Side-chain replacements in a nanobody against a Chloroflexota HTH protein

The target is an HTH domain-containing protein from a Chloroflexota bacterium: MARDTIRAVRLVYLYDLLKQEPQSIRDLALQCGVSNDTITRDLVDLQLAPMCLRLRALDGRWTVAEERDG

The starting binder is a nanobody of 123 residues: QVQLVESGGGLAQAGGSLRLSCAASGRTFSRYIMAWFRQPPGKEREFVAAGSRSGDTAYYADSVKGRFTISRDNAKNTVYLQMNSLKPEDTAVYYCAALLVTKGSILGGFDYWGQGTQVTVSS

This is the structural model for those sequences.
Amino acid sequence: MARDTIRAVRLVYLYDLLKQEPQSIRDLALQCGVSNDTITRDLVDLQLAPMCLRLRALDGRWTVAEERDG
Amino acid sequence: QVQLVESGGGLAQAGGSLRLSCAASGRTFSRYIMAWFRQPPGKEREFVAAGSRSGDTAYYADSVKGRFTISRDNAKNTVYLQMNSLKPEDTAVYYCAALLVTKGSILGGFDYWGQGTQVTVSS
Repeated sequence: MARDTIRAVRLVYLYDLLKQEPQSIRDLALQCGVSNDTITRDLVDLQLAPMCLRLRALDGRWTVAEERDG
Repeated sequence: QVQLVESGGGLAQAGGSLRLSCAASGRTFSRYIMAWFRQPPGKEREFVAAGSRSGDTAYYADSVKGRFTISRDNAKNTVYLQMNSLKPEDTAVYYCAALLVTKGSILGGFDYWGQGTQVTVSS
């Protein structure tokens, strides 16, 4: 219960952070005070409903991939 | 330097609806994640919902998912909680909270909290 509550806020926070600039899993883990494995699982969840984020990694840095249909 | 003031609480019947508002004073409201928490009688404060800075996405506690909706209007510096299909278990003091989105800010928890608004749902 308490961990799921903390995770929801972390997922929204990661969503907003990744929209600002590319970041490595290690940097995100340090910023959120969690393990690299926890961040890896969070990035998977951000790509699922409801956020359906398109993420890409370049040189170990993760960012939101832009949609190219406009 | 940011003050948060909740409103819209009150008495509702089970199955009814209420809409909570949280007005923020100060500049740069759009830089904050906004969230709702609640404290039921005799229980610890618990998470309800959190929304992204733009309001384009949100996460909810399982107990409210599908019934409550967080939204925001950055032009009015206001965040909302639409509460539908209310249950007696939703009775609580509801708080809004704000978290500045900067590197590492989540480690310190939410920066600002309102004083709360009472919601009472009768059966």

The site is mostly helical. The target helix that carries Val9, Val12, Tyr13, Tyr15 and Asp16 forms its centre, with Gln31 and Cys32 on one flank and the loop around Met51 on the other. The nanobody sets CDR1 on the central helix, CDR2 around target Tyr15 and Asp16, and CDR3 around target Tyr13. Residues are numbered sequentially along each chain, not by an antibody scheme. All structures and binding outcomes here come from computation, not measurement. Each candidate is made from the incumbent, the best design so far, and compared with it.

1. Leu99Ile, in CDR3, leaves predicted affinity about the same. The leucine only grazes target Val9 and Tyr13, and the isoleucine grazes Val9 alone. Nearby, binder Ile106 trades target Tyr13 and Cys32 for Ile6, while binder Lys65 reaches target Pro50. These exchanges appear to cancel, and the starting design remains the incumbent.

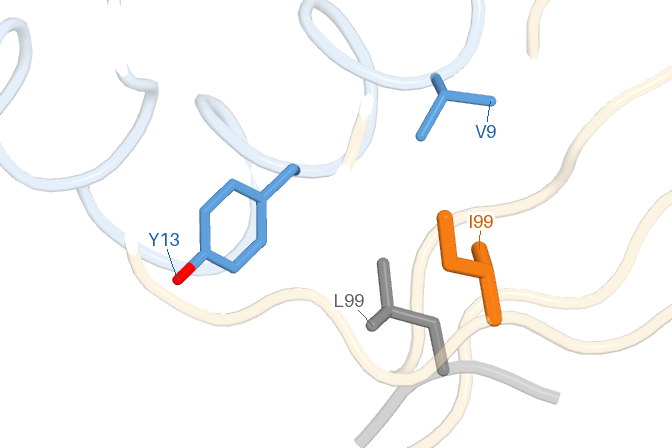
Leu99Ile, with the old side chain in gray, the new one in orange, and target Val9 and Tyr13 in blue. Dashes in these pictures mark polar contacts in a single prediction; only those that persist from model to model count as bonds in the text.

2. With Ile33Leu, in CDR1, predicted affinity is higher. Both isomers rest on target Val12 and Tyr13, and elsewhere binder Arg53 loses its salt bridge to target Asp16, so the contacts do not explain the gain. Moving the branch one carbon away from the backbone may let the same hydrophobic volume sit more comfortably against the helix. Leu33 is carried forward.

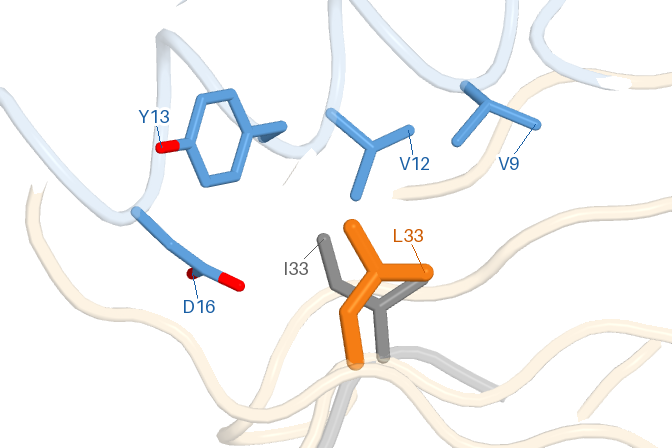
Ile33Leu beside target Val9, Val12, Tyr13 and Asp16.

3. Gly108Lys, in CDR3, makes no appreciable difference to predicted affinity. The glycine just brushes target Met1, and the lysine finds no lasting partner. It probably points into solvent, where a charge costs little and earns little. The replacement is not kept.

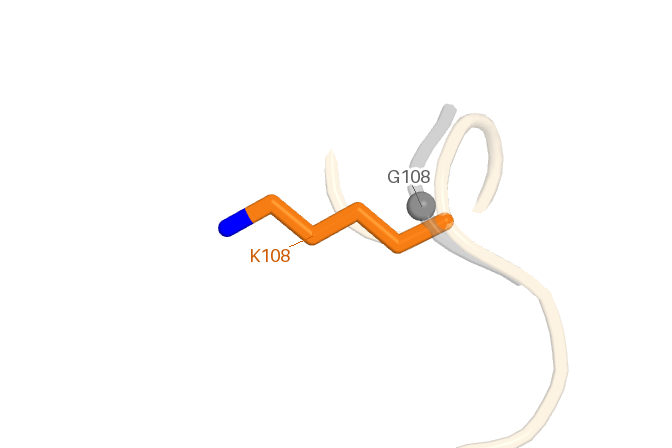
Gly108Lys, with no target residue near enough to be drawn.

4. Predicted affinity is lower for Val101Ile, also in CDR3. The valine nestles against target Tyr13, Asp16 and Leu17, whereas the isoleucine keeps only Tyr13. A larger side chain touching less of the target suggests that the extra carbon prevents it from seating properly. Binder Arg53 adds polar bonds to target Asp16 without making up the loss.

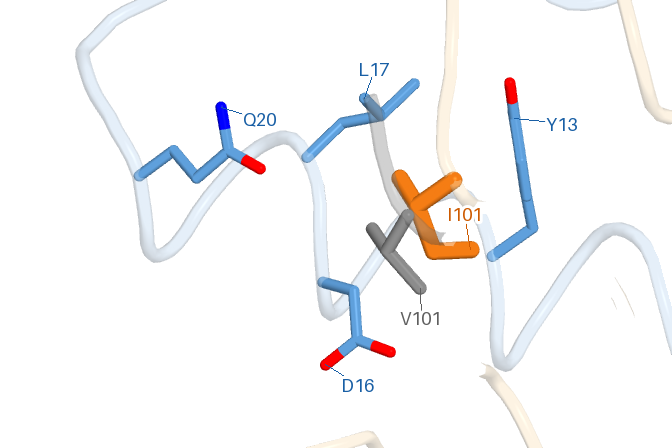
Val101Ile among target Tyr13, Asp16, Leu17 and Gln20.

5. Val101Ser, at the same position, gives much lower predicted affinity. Serine also retains only target Tyr13, and now the backbone of binder Thr102 loses its hydrogen bond to that tyrosine. In the framework, Phe47 slips from target Ile6 and Val9 to Thr5. A small polar group probably cannot supply the nonpolar packing that steadies this part of CDR3, and Val101 stays.

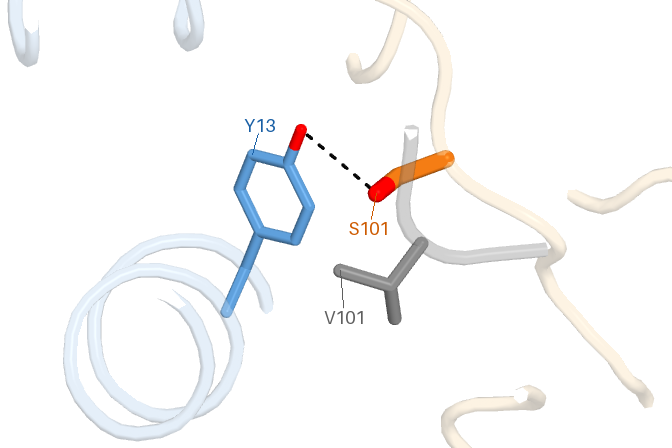
Val101Ser next to target Tyr13, with the old binder laid onto the new pose.

6. After Leu107Ile, further along CDR3, predicted affinity is essentially unchanged. Both side chains lie against target Gln31 and Cys32, and the isoleucine also reaches target Gly33. This flank seems to accept either branching pattern, and the extra contact brings no clear benefit. The incumbent keeps its leucine.

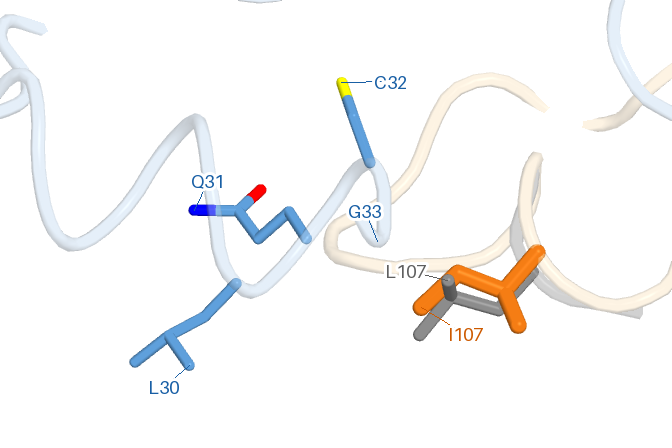
Leu107Ile alongside target Leu30, Gln31, Cys32 and Gly33.

7. Thr57Val, in CDR2, gives higher predicted affinity. The threonine sits against target Tyr15 and Met51. Valine holds both and adds target Leu53, while binder Tyr59 picks up target Leu46. The two side chains have nearly the same shape, with a methyl replacing a hydroxyl, so the likely advantage is a better match to these nonpolar surroundings. The incumbent now carries Ile33Leu + Thr57Val.

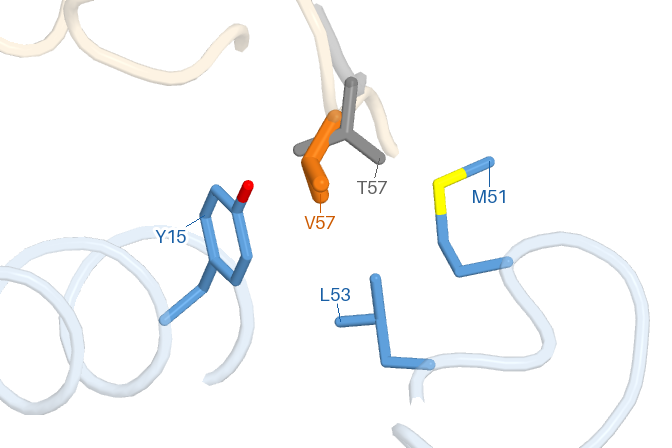
Thr57Val facing target Tyr15, Met51 and Leu53.

8. For Phe110Ser, near the end of CDR3, predicted affinity is far lower. The ring leans on target Val9, while the serine makes no stable contact, and the nanobody shifts on the target. Even CDR2 is affected: binder Arg53, Asp56 and Val57 lose their links to target Gln20, Lys19 and Met51, respectively. The phenylalanine seems to support the whole binding orientation, and it is retained.

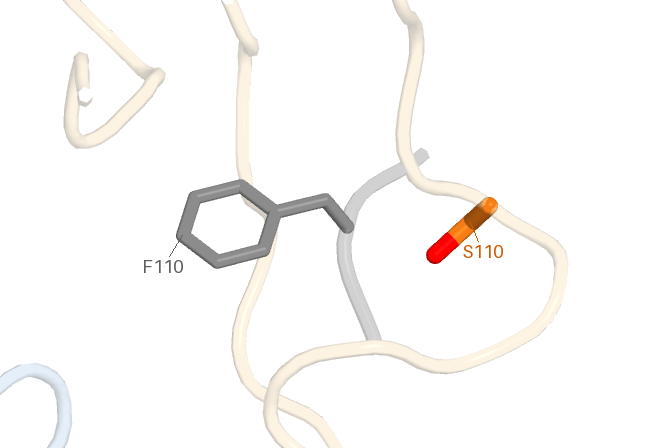
Phe110Ser, with the old binder superposed on the new pose and no target residue close enough to draw.

9. Leu33Phe, in CDR1, sends predicted affinity sharply lower. The ring keeps target Val12 and Tyr13 and adds Val9, but binder Thr102 loses its backbone hydrogen bond to target Tyr13. The contacts with target Leu46 and Leu53 that arrived with Val57 also disappear. Extra bulk in the middle of the interface plausibly props its neighbours away from the surface, so Leu33 stays.

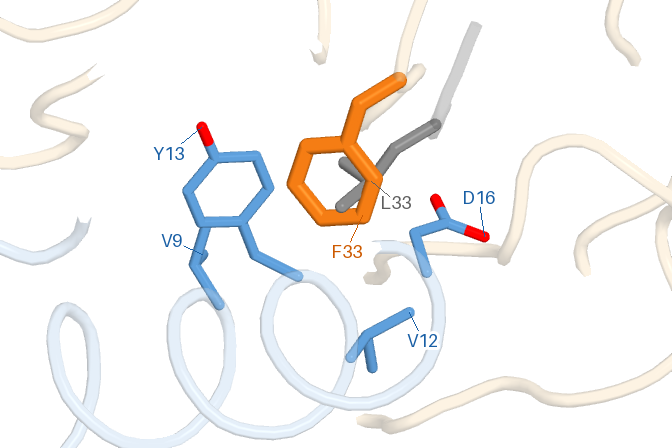
Leu33Phe beside target Val9, Val12, Tyr13 and Asp16.

10. With Val101Tyr, in CDR3, predicted affinity is much lower. The tyrosine keeps target Tyr13 and Leu17, gives up Asp16 and forms a hydrogen bond to Gln31. The pose moves, pulling binder Phe47, Val57 and Tyr59 off target Val9, Leu53 and Val12, respectively. Taken with isoleucine and serine, this suggests a space closely matched to valine, which is kept.

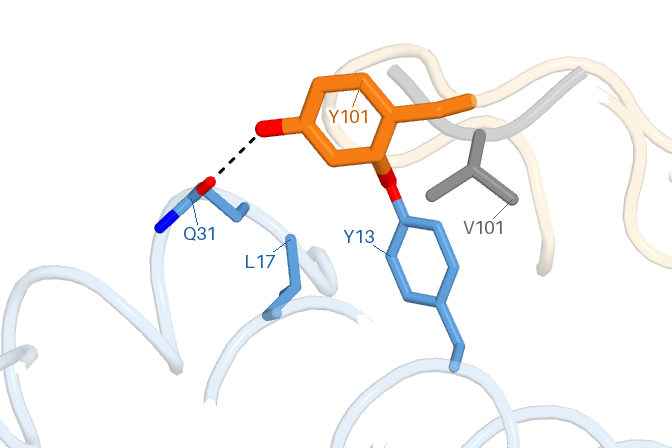
Val101Tyr with target Tyr13, Leu17 and Gln31, the old binder overlaid on the new pose.

11. Gly104Leu, in CDR3, lowers predicted affinity. The backbone hydrogen bond to target Tyr13 survives, and the new side chain meets target Gln31. Across the interface, however, binder Val57 leaves target Leu53, and binder Tyr59 leaves target Val12 and Leu46. Fitting a side chain into this turn may cost more than its packing returns, and the glycine remains.

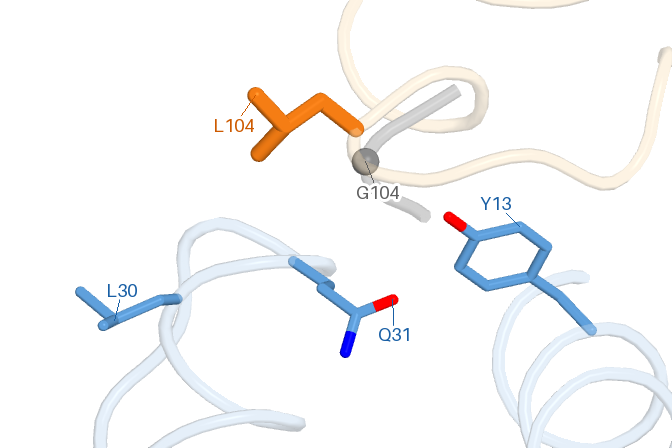
Gly104Leu near target Tyr13, Leu30 and Gln31.

12. Predicted affinity is far lower with Phe110Arg, in CDR3. Like serine, arginine loses target Val9 and finds no steady substitute. The pose shifts again, and binder Phe47 also parts from Val9. Since a long charged side chain fails as a small polar one does, the position probably needs hydrophobic bulk. The incumbent stands.

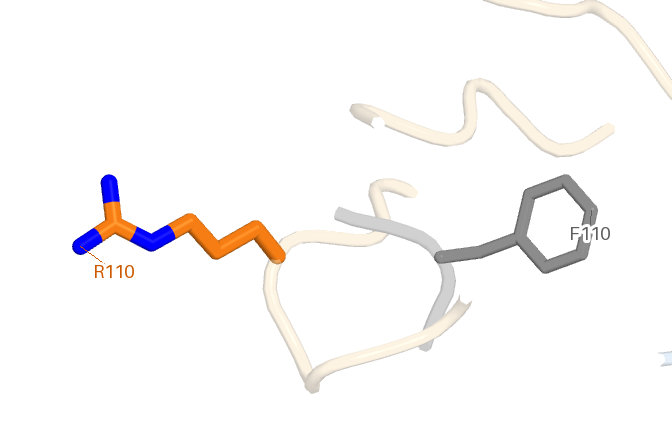
Phe110Arg, with the old binder laid onto the new pose and no target residue within drawing range.

13. Arg53Leu, in CDR2, results in lower predicted affinity. The leucine preserves both the backbone hydrogen bond to target Asp16 and the packing against it, but it has no polar tip to bond with target Gln20. Binder Val57 also loses touch with target Leu53. The missing hydrogen bond is a likely part of the cost, and the arginine is kept.

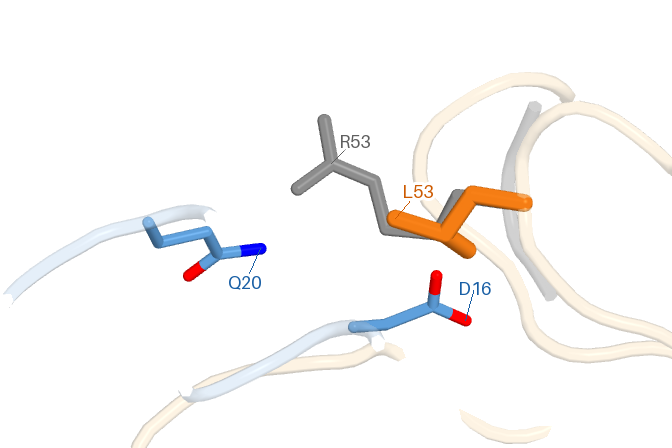
Arg53Leu opposite target Asp16 and Gln20.

14. Ser52Asn, next door in CDR2, makes predicted affinity much lower. Asparagine keeps the serine's contact with target Tyr15 and adds packing and a hydrogen bond to target Asp16. Meanwhile binder Asp56 stops packing against Tyr15, and binder Val101 loses target Leu17. The larger amide may crowd a tight spot, gaining its own bond at its neighbours' expense. Ser52 stays.

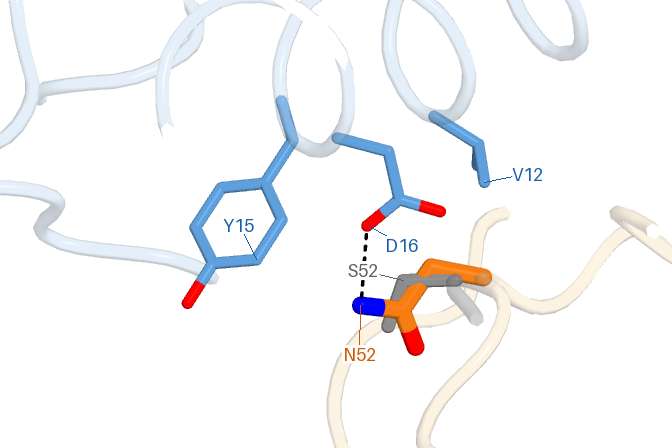
Ser52Asn among target Val12, Tyr15 and Asp16.

15. With Lys103Ala, in CDR3, predicted affinity holds about level. Alanine still touches target Gln31 but cannot form the lysine's salt bridge to target Glu21. That ion pair apparently contributes little, as is common when water competes for both charges. With no gain, the incumbent is unchanged.

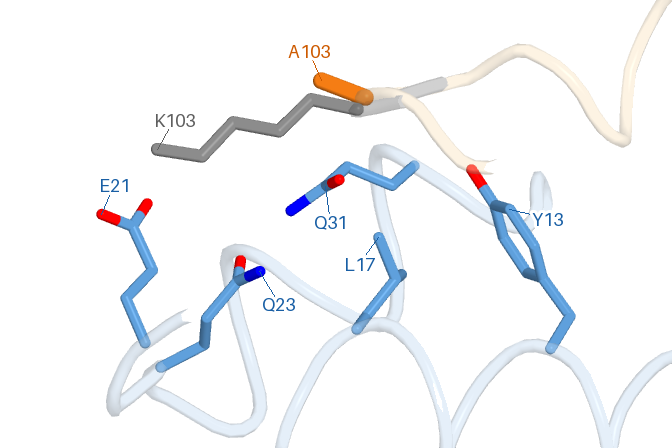
Lys103Ala with target Tyr13, Leu17, Glu21, Gln23 and Gln31.

16. Leu99Phe, in CDR3, yields far lower predicted affinity. The ring turns a glancing contact with target Tyr13 into real packing, but binder Asp56 loses its salt bridge to target Lys19, and binder Val57 and Tyr59 lose target Leu53 and Leu46. Isoleucine is tolerated here in the starting design, so the trouble is probably the size of the ring. It is not adopted.

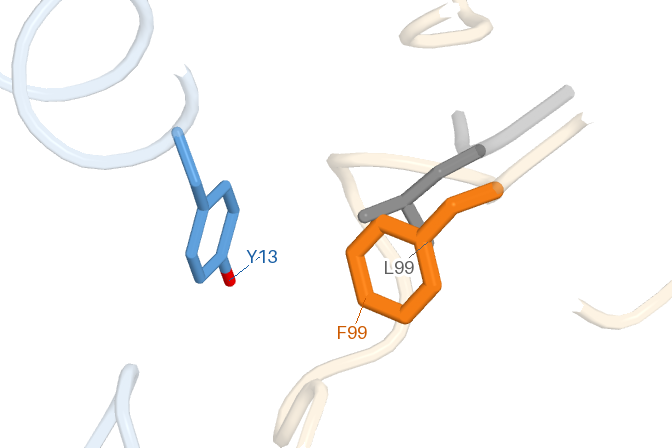
Leu99Phe next to target Tyr13.

17. For Gly104Gln, in CDR3, predicted affinity is much lower. The backbone still bonds to target Tyr13, but the side chain adds no contact. Binder Lys103 comes off target Gln31, and CDR2 again loses target Leu46 and Leu53. Both replacements here are consistent with a turn that needs glycine's small size or backbone freedom, with leucine perhaps recovering a little through its own packing. The glycine stays.

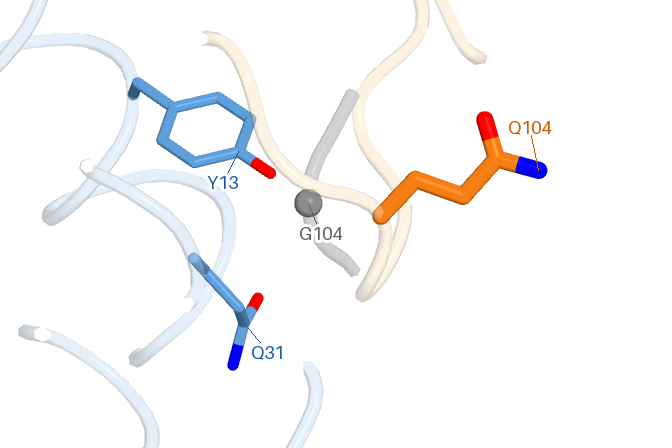
Gly104Gln near target Tyr13 and Gln31.

The best design overall is Ile33Leu + Thr57Val, whose predicted affinity is far higher than that of the starting nanobody and whose interface is modelled with confidence.

Its sequence is: QVQLVESGGGLAQAGGSLRLSCAASGRTFSRYLMAWFRQPPGKEREFVAAGSRSGDVAYYADSVKGRFTISRDNAKNTVYLQMNSLKPEDTAVYYCAALLVTKGSILGGFDYWGQGTQVTVSS

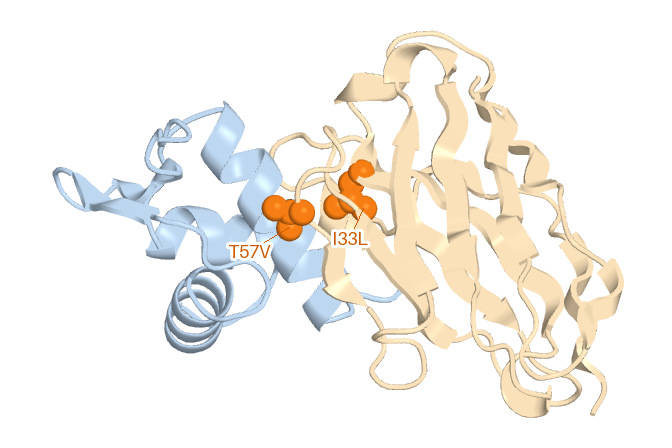
The whole final complex, with the target in pale blue, the binder in pale orange, and the Ile33Leu and Thr57Val side chains as orange spheres.

On this target, the predictions favor hydrophobic side chains of closely matched size. In the binder, that means leucine at 33 over target Val12 and Tyr13, valine at 57 against target Tyr15, Met51 and Leu53, valine at 101 beside target Tyr13 and Leu17, and phenylalanine at 110 on target Val9. Binder Phe47, Tyr59 and Ile106 extend this surface, although no candidate tests them.

The favored polar arrangement has the backbones of binder Thr102, Gly104 and Ser105 bonded to target Tyr13, with glycine kept at 104. In CDR2, it has a small serine at 52, an arginine at 53 that reaches target Gln20, and the untested Asp56 bonded to target Tyr15 and Lys19. Binder positions 103, 107 and 108 each tolerate the one replacement tried, without predicted benefit.

The predictions argue against aromatic rings at binder positions 33, 99 and 101, added bulk at 52 and 104, and polar side chains at 101 and 110. They also give little reason to chase a single new bond: the salt bridge from binder Arg53 to target Asp16 reappears in many candidates with lower predicted affinity and is absent from the best design. What they favor is a small adjustment of shape or polarity that leaves both CDR2 and CDR3 seated on the target.